Researcher: The target is an MmcQ/YjbR family DNA-binding protein from Actinomycetes.

Target sequence: MASPDDVRTVALGLPEVDEKPHFGMPAFRVADKGFASVTKDHRRLFLHLDVADIEAELVHGDCQRLTRGATLIGLDADLMALDAERLQRLLLAAWRHRAPKKVLGRYES

Starting nanobody: EVQLQASGGGFVQPGGSLRLSCAASGYTSNYYAVGWFRQAPGKEREFVSAIDTSGGSDTYYADSVKGRFTISRDNSKNTVYLQMNSLRAEDTATYYCAPGKYLIFADEADLYDYWGQGTQVTVSS

A model of the two together, with the target as the first chain:
Amino acid sequence: MASPDDVRTVALGLPEVDEKPHFGMPAFRVADKGFASVTKDHRRLFLHLDVADIEAELVHGDCQRLTRGATLIGLDADLMALDAERLQRLLLAAWRHRAPKKVLGRYES
Amino acid sequence: EVQLQASGGGFVQPGGSLRLSCAASGYTSNYYAVGWFRQAPGKEREFVSAIDTSGGSDTYYADSVKGRFTISRDNSKNTVYLQMNSLRAEDTATYYCAPGKYLIFADEADLYDYWGQGTQVTVSS
Repeated sequence: MASPDDVRTVALGLPEVDEKPHFGMPAFRVADKGFASVTKDHRRLFLHLDVADIEAELVHGDCQRLTRGATLIGLDADLMALDAERLQRLLLAAWRHRAPKKVLGRYES
Repeated sequence: EVQLQASGGGFVQPGGSLRLSCAASGYTSNYYAVGWFRQAPGKEREFVSAIDTSGGSDTYYADSVKGRFTISRDNSKNTVYLQMNSLRAEDTATYYCAPGKYLIFADEADLYDYWGQGTQVTVSS
């Protein structure tokens, strides 16, 4: 089961990531673009993902959509439901979704 | 339906102060944050400040305004304020407030759906 410290460890291990909390919530940014945050009660992980990754993850039936109006923007996951492998995969996907092209080029080259 | 209206802009000299208001009409119980953003001509809309409206009073500021601007709210009037002190020429912009459905990513403009009309702030000698 994942903890906020697990999220911090994995996220900060990715290129160009820093932690910049807002509203008392741990929040992680790649080149100043937010991609992951943990709720104040440390129970939920919010991820900014592209639509394909969100829909693939929703098939498991243990996550919720994050939307703005009709627009799908991300995923709301229960930290208690995530194992280490799934956490790492989701955080990398969120990072990849938000990272600037120059950062992606350096990482994947 | 919630509607937010920004007001209180005007002309001010450098070093001066203004207080902006963001008044809500309708129910705001489904929104957990109010964010202030600004846009100068030829520039992208940038984050200024946000406040938790759900149960706490936590605040968050862009680095460029921290220490000079103060966001607050008055629950009895359903209004959020942005007190802007020590104003500079670079603070000149149209200021917008917007309701946030989530506390997460409150400083990301693309996660807000409704902007309303803004209020102009002009800092000039």

Modeller: All structures and binding effects discussed here are computed predictions, not measurements.

Researcher: With each chain numbered sequentially, the first nanobody mutant has A50Y and T59M in CDR2 and A106S in CDR3. How does it fare?

Modeller: Our reference, the starting design, has no reliable pose on the target, so what its residues touch is unknown. This mutant scores below it. It adds bulk to CDR2 and a hydroxyl to CDR3, but its pose is also uncertain, so no contacts explain the drop.

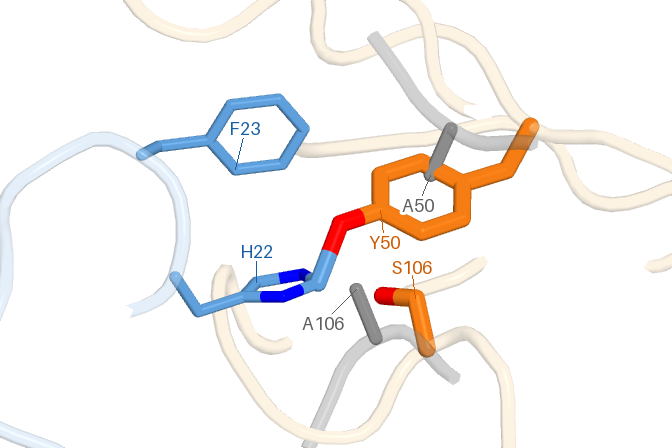
A50Y and A106S with target His22 and Phe23, showing old side chains in gray, new ones in orange and target residues in blue. These views use one predicted model apiece and draw its polar contacts as dashes; the description keeps to bonds found in a majority of the models.

Researcher: What about D52N in CDR2, with L103H and L111I in CDR3?

Modeller: That combination is predicted to be damaging. It removes a charge, makes one leucine site polar and shifts the branching at another, without settling the pose.

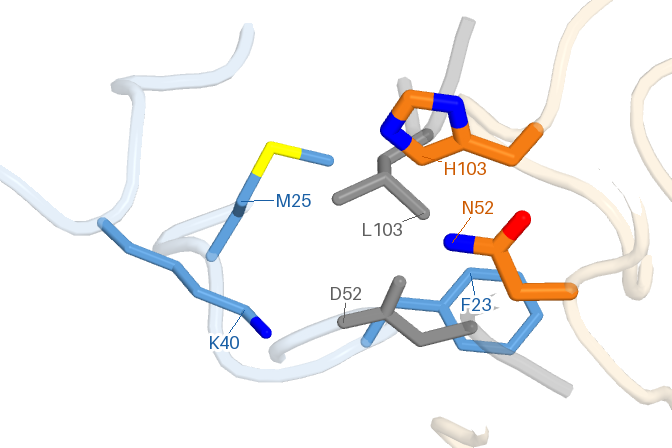
L103H and D52N with target Phe23, Met25 and Lys40.

Researcher: Suppose CDR2 gains aromatic rings through I51F and D52W, while CDR3 gives one up through F105N.

Modeller: The mutant is less likely to bind, by the model. Its placement is unreliable, and the effect of the added rings cannot be separated from that of the missing one.

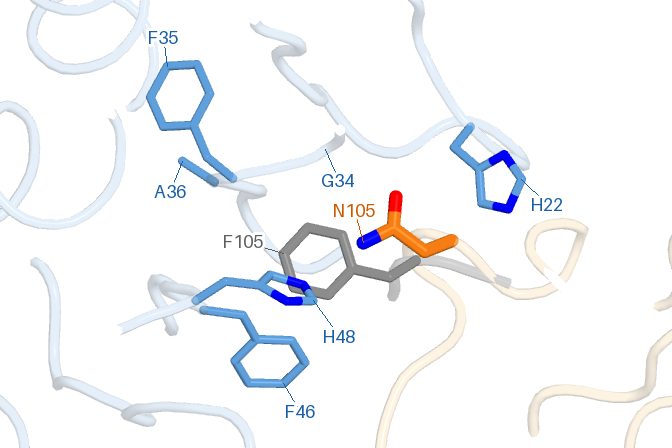
F105N with target His22, Phe35, Phe46 and His48.

Researcher: And L111F with Y112S, side by side in CDR3?

Modeller: The pair scores below the reference. In effect, an aromatic ring moves one place along the loop and a small polar residue fills its old spot. No dependable interface emerges to show which change matters.

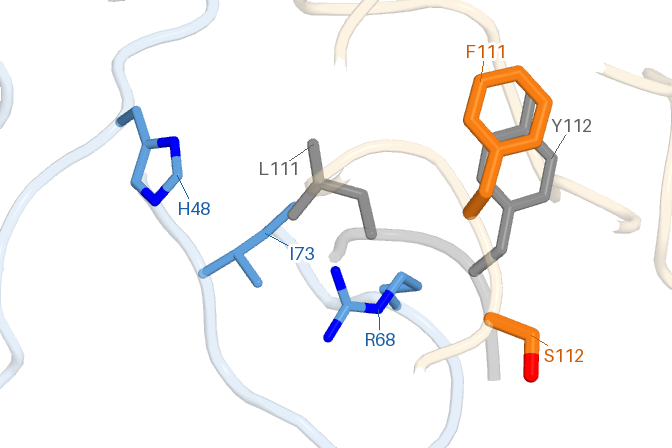
L111F and Y112S with target His48, Arg68 and Ile73.

Researcher: What do D58E in CDR2 and Y102A and Y112F in CDR3 do?

Modeller: Together they are predicted to be damaging. Cutting binder Tyr102 back to alanine is the most drastic change chemically, but with the pose unresolved I cannot pin the result on it.

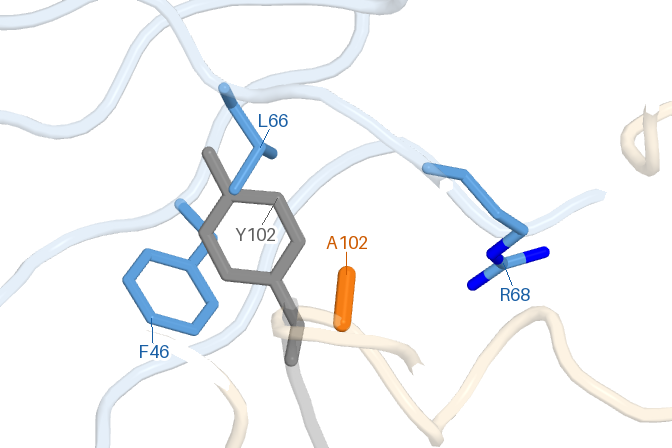
Y102A with target Phe46, Leu66 and Arg68, the old binder overlaid on the new pose.

Researcher: How about D58P, Y102F and F105I?

Modeller: By the model, binding becomes less likely. Proline restricts the CDR2 backbone, while CDR3 loses a hydroxyl and a ring. How the target receives any of this is unclear.

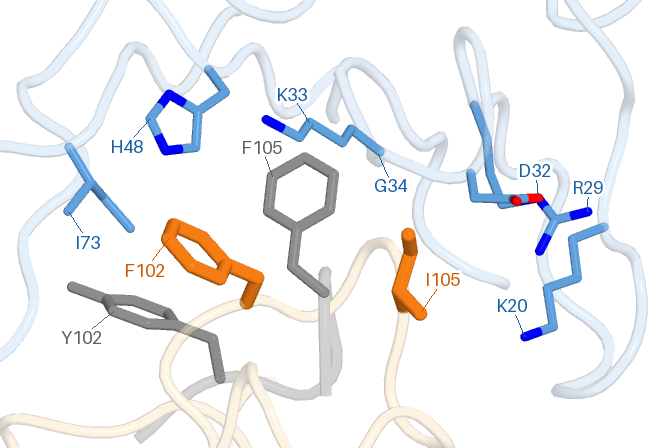
F105I and Y102F with target residues including Lys20, Arg29, Gly34 and His48.

Researcher: Take I51V, F105L and L111P, all nonpolar exchanges.

Modeller: They score below the starting design, which remains the reference. Each side chain shrinks, and proline may reshape CDR3, though there is no trustworthy complex to check that against.

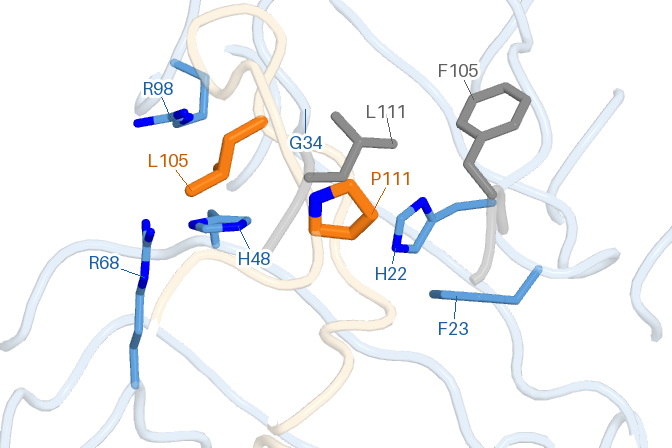
F105L and L111P with target His22, Phe23, His48 and Arg98, the old binder superposed on the new pose.

Researcher: What does L103F do alone?

Modeller: It is predicted to be damaging, and here a single substitution is responsible. A rigid ring may suit this position less than leucine does, but the uncertain pose offers no structural reason.

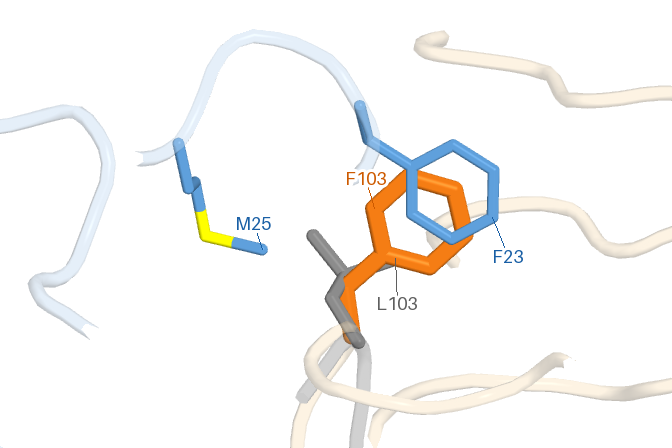
L103F with target Phe23 and Met25.

Researcher: And I51P in CDR2 with D110G in CDR3?

Modeller: That mutant scores below the reference and finds no convincing placement. Proline removes a backbone hydrogen-bond donor and glycine adds flexibility, so either might disturb the nanobody's own shape.

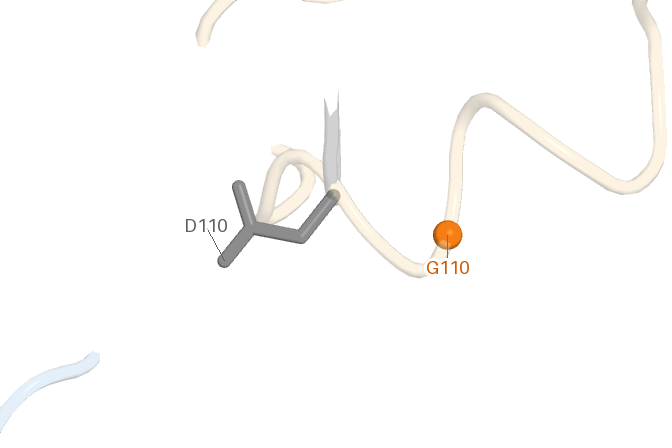
D110G, with the old binder overlaid on the new pose and no target residue near enough to draw.

Researcher: What happens with D58F by itself?

Modeller: It makes the nanobody less likely to bind, by the model. The mutants with glutamate or proline here also fall behind, which could reflect a preference for a short acid, but they carry other substitutions and none has reliable contacts.

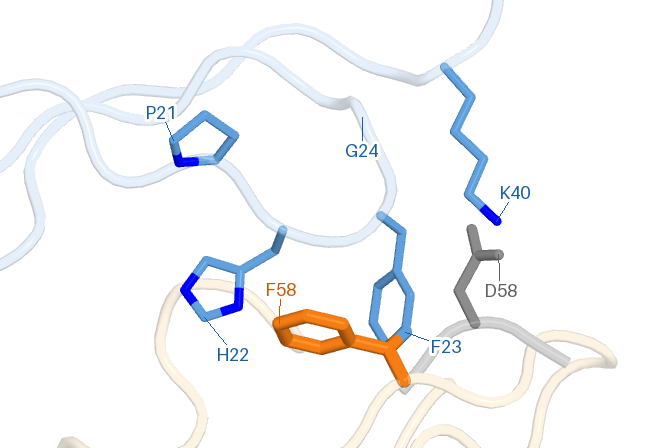
D58F with target Pro21, His22, Phe23 and Lys40.

Researcher: Suppose D52N and D107S neutralize an aspartate each in CDR2 and CDR3.

Modeller: That is predicted to be damaging. Both sites stay polar, so the lost charge could matter, although the binding geometry is too doubtful to say.

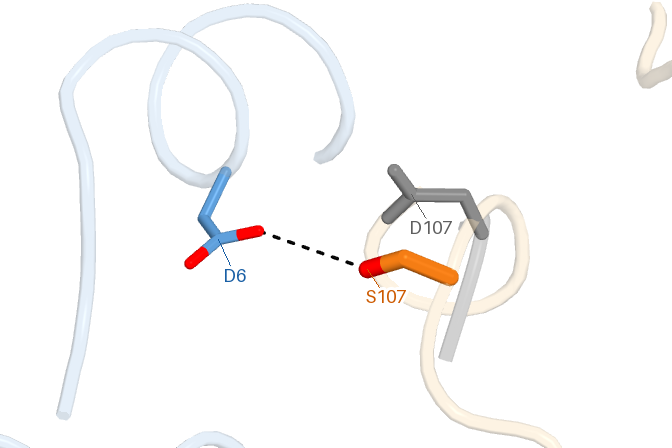
D107S with target Asp6, the old binder laid over the new pose.

Researcher: How do I104V, F105Y and E108N fare, all in CDR3?

Modeller: They score below the reference. Position 104 stays hydrophobic, 105 gains a hydroxyl, and 108 becomes shorter and neutral. The nanobody still has no settled position on the target.

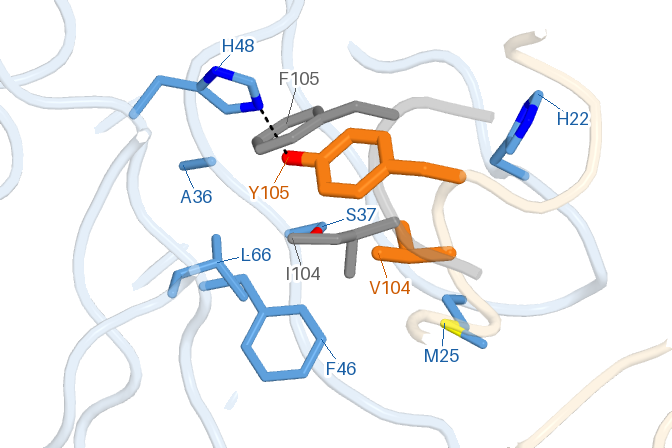
F105Y and I104V with target His22, Met25, Ser37, Phe46 and His48.

Researcher: What about putting opposite charges into CDR3 with L103R and A106E?

Modeller: Binding is less likely, by the model. Charges are costly to bury without partners, which is a possible reason, but I cannot tell whether these would be buried.

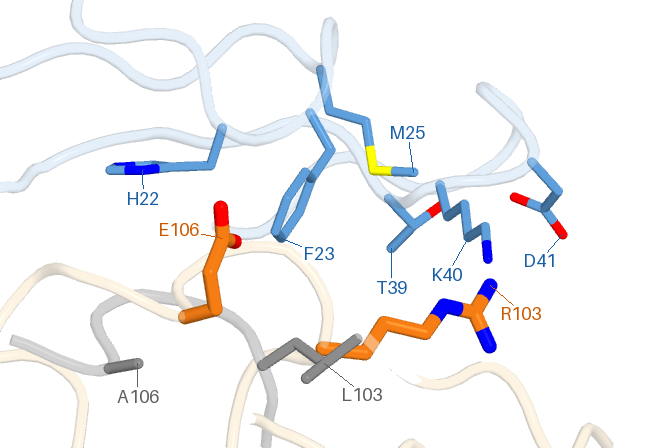
L103R and A106E with target His22, Phe23, Met25 and Asp41.

Researcher: And I51M, Y102R and L103I?

Modeller: The set is predicted to be damaging. It mixes two hydrophobic exchanges with a swap of a ring for a positive charge, and no credible pose helps to untangle them.

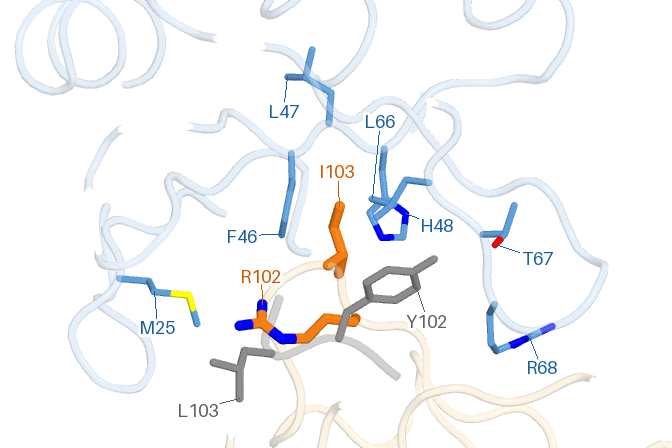
Y102R and L103I with target Met25, Phe46, Leu66 and Thr67.

Researcher: What comes of L103K with Y112D?

Modeller: It scores below the reference, still the starting design. Leucine and tyrosine both give way to charged residues, reducing the nonpolar surface of CDR3, but the contacts are too uncertain to explain the result.

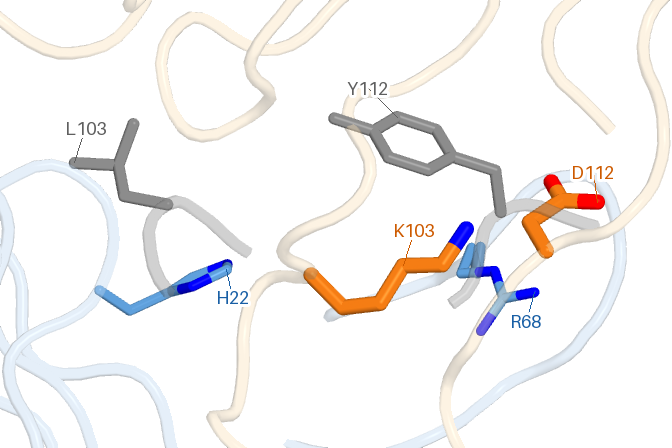
L103K and Y112D with target His22 and Arg68, the old binder superposed on the new pose.

Researcher: How about I104N with E108D?

Modeller: Binder Ile104 and Glu108 have no known partners in the reference. This mutant scores far above it and becomes the new reference.

There is now a defined pose. Binder Asn104 rests against target Met25, Ser37, Thr39 and Phe46, and hydrogen-bonds to Ser37 and the backbone of Val38. Binder Asp108 forms a hydrogen bond with target His48 and a salt bridge with Arg98, which lies in a helix.

The amide probably suits this target strand because it pairs with polar groups that neither isoleucine nor valine can satisfy. Aspartate keeps the charge that asparagine lacks at 108, on a shorter arm than glutamate, which may position it better. The substitutions arrive together, so neither gets sole credit.

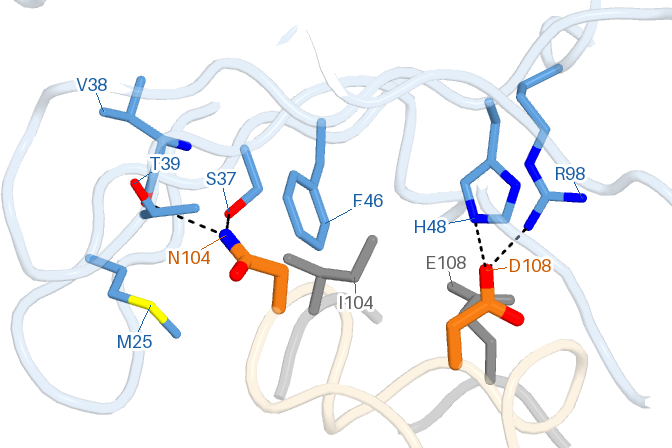
I104N and E108D with target Met25, Ser37, Val38, Phe46, His48 and Arg98.

Researcher: On that background, what do Y32N in CDR1 and G100S and A109P in CDR3 do?

Modeller: None of the old residues touches the target consistently. The combination is predicted to be advantageous and is carried forward into the reference.

The new residues make no lasting contact either. Elsewhere, binder Phe105 loses its packing against target Gly34, and the backbone of binder Ala106 loses a hydrogen bond to target His22, so contacts do not explain the gain. Replacing a glycine and adding a proline might steady CDR3, but that is an inference, and Y32N could also contribute.

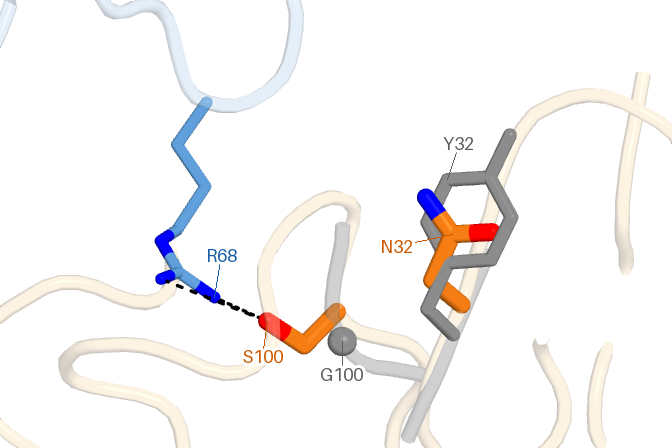
G100S and Y32N with target Arg68.

Researcher: And if L111F is added to this reference?

Modeller: Binder Leu111 lies against target His48. With phenylalanine there, the nanobody is more likely to bind, by the model, and the substitution is kept.

Phe111 retains target His48 and also reaches Leu66 and Ile73, so the larger ring plausibly covers more of a hydrophobic patch. Other contacts shift too. Binder Tyr60 now meets target Lys20, and binder Phe105 gains target Gly34 and Leu47 while leaving Ser37. Binder Leu103 parts from target Met25, and binder Asp107 loses its salt bridge to target Arg29.

The earlier mutant pairing L111F with Y112S scores below the start. Either Y112S outweighs the ring's benefit, or that benefit depends on the substitutions now in place.

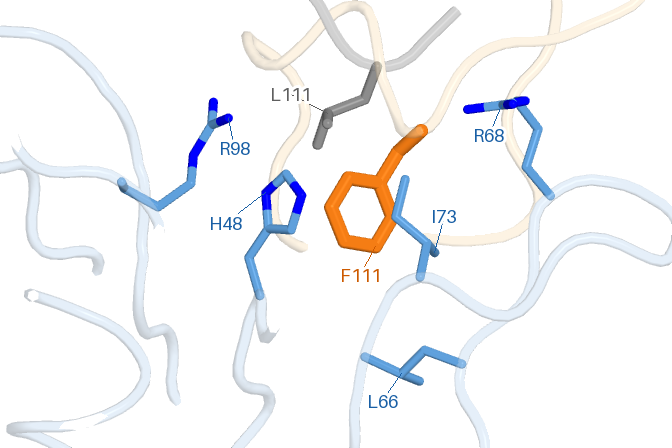
L111F with target His48, Leu66 and Ile73.

Researcher: Which design is best overall?

Modeller: The one carrying Y32N, G100S, I104N, E108D, A109P and L111F. It scores far above the start, and its interface is predicted with confidence.

Final sequence: EVQLQASGGGFVQPGGSLRLSCAASGYTSNYNAVGWFRQAPGKEREFVSAIDTSGGSDTYYADSVKGRFTISRDNSKNTVYLQMNSLRAEDTATYYCAPSKYLNFADDPDFYDYWGQGTQVTVSS

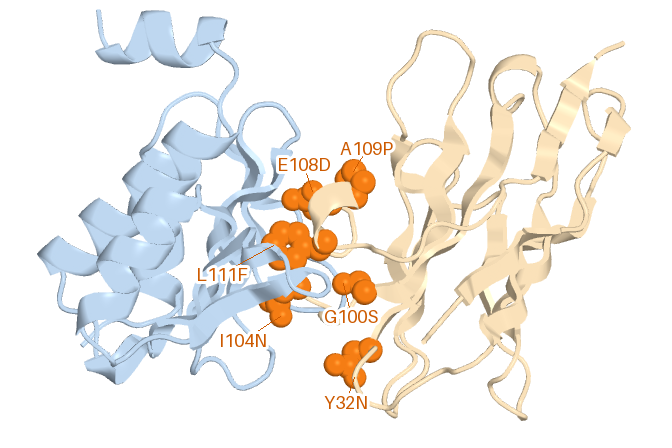
The whole final complex, with the target in pale blue, the binder in pale orange and side chains that differ from the start as orange spheres.

Researcher: So what does this target want from a binder?

Modeller: The predictions favor a CDR3 that combines short polar side chains with aromatic packing. They favor an amide at 104, bonding to target Ser37 and the Val38 backbone, together with a short acid at 108 for target His48 and Arg98. With those present, and Asn32, Ser100 and Pro109 in the binder, they favor phenylalanine at 111 against target His48, Leu66 and Ile73.

Other preferences rest mainly on the final modelled contacts. Binder Phe105 lies on the target strands at Gly34 to Ala36 and Phe46 to His48, and binder Tyr102 covers target Phe46 and Leu66. Binder Lys101 hydrogen-bonds to target Thr67. The target loop bearing His22 and Phe23 is met by binder Asp52, Asp58, Leu103, Ala106 and framework Tyr60. Acids suit the surrounding positive charges, with binder Asp58, Asp63 and Asp110 pairing with target Lys40, Lys20 and Arg98, respectively.

The clearest things to avoid are phenylalanine at 58 or 103, each predicted to be damaging alone in the starting design. Mutants that remove the rings at 102 or 105, put a charge at 103, or lose the acids at 52 or 110 also score below the start. Those changes come in combinations with uncertain poses, so the predictions only tentatively favor keeping these rings and acids, and leucine at 103.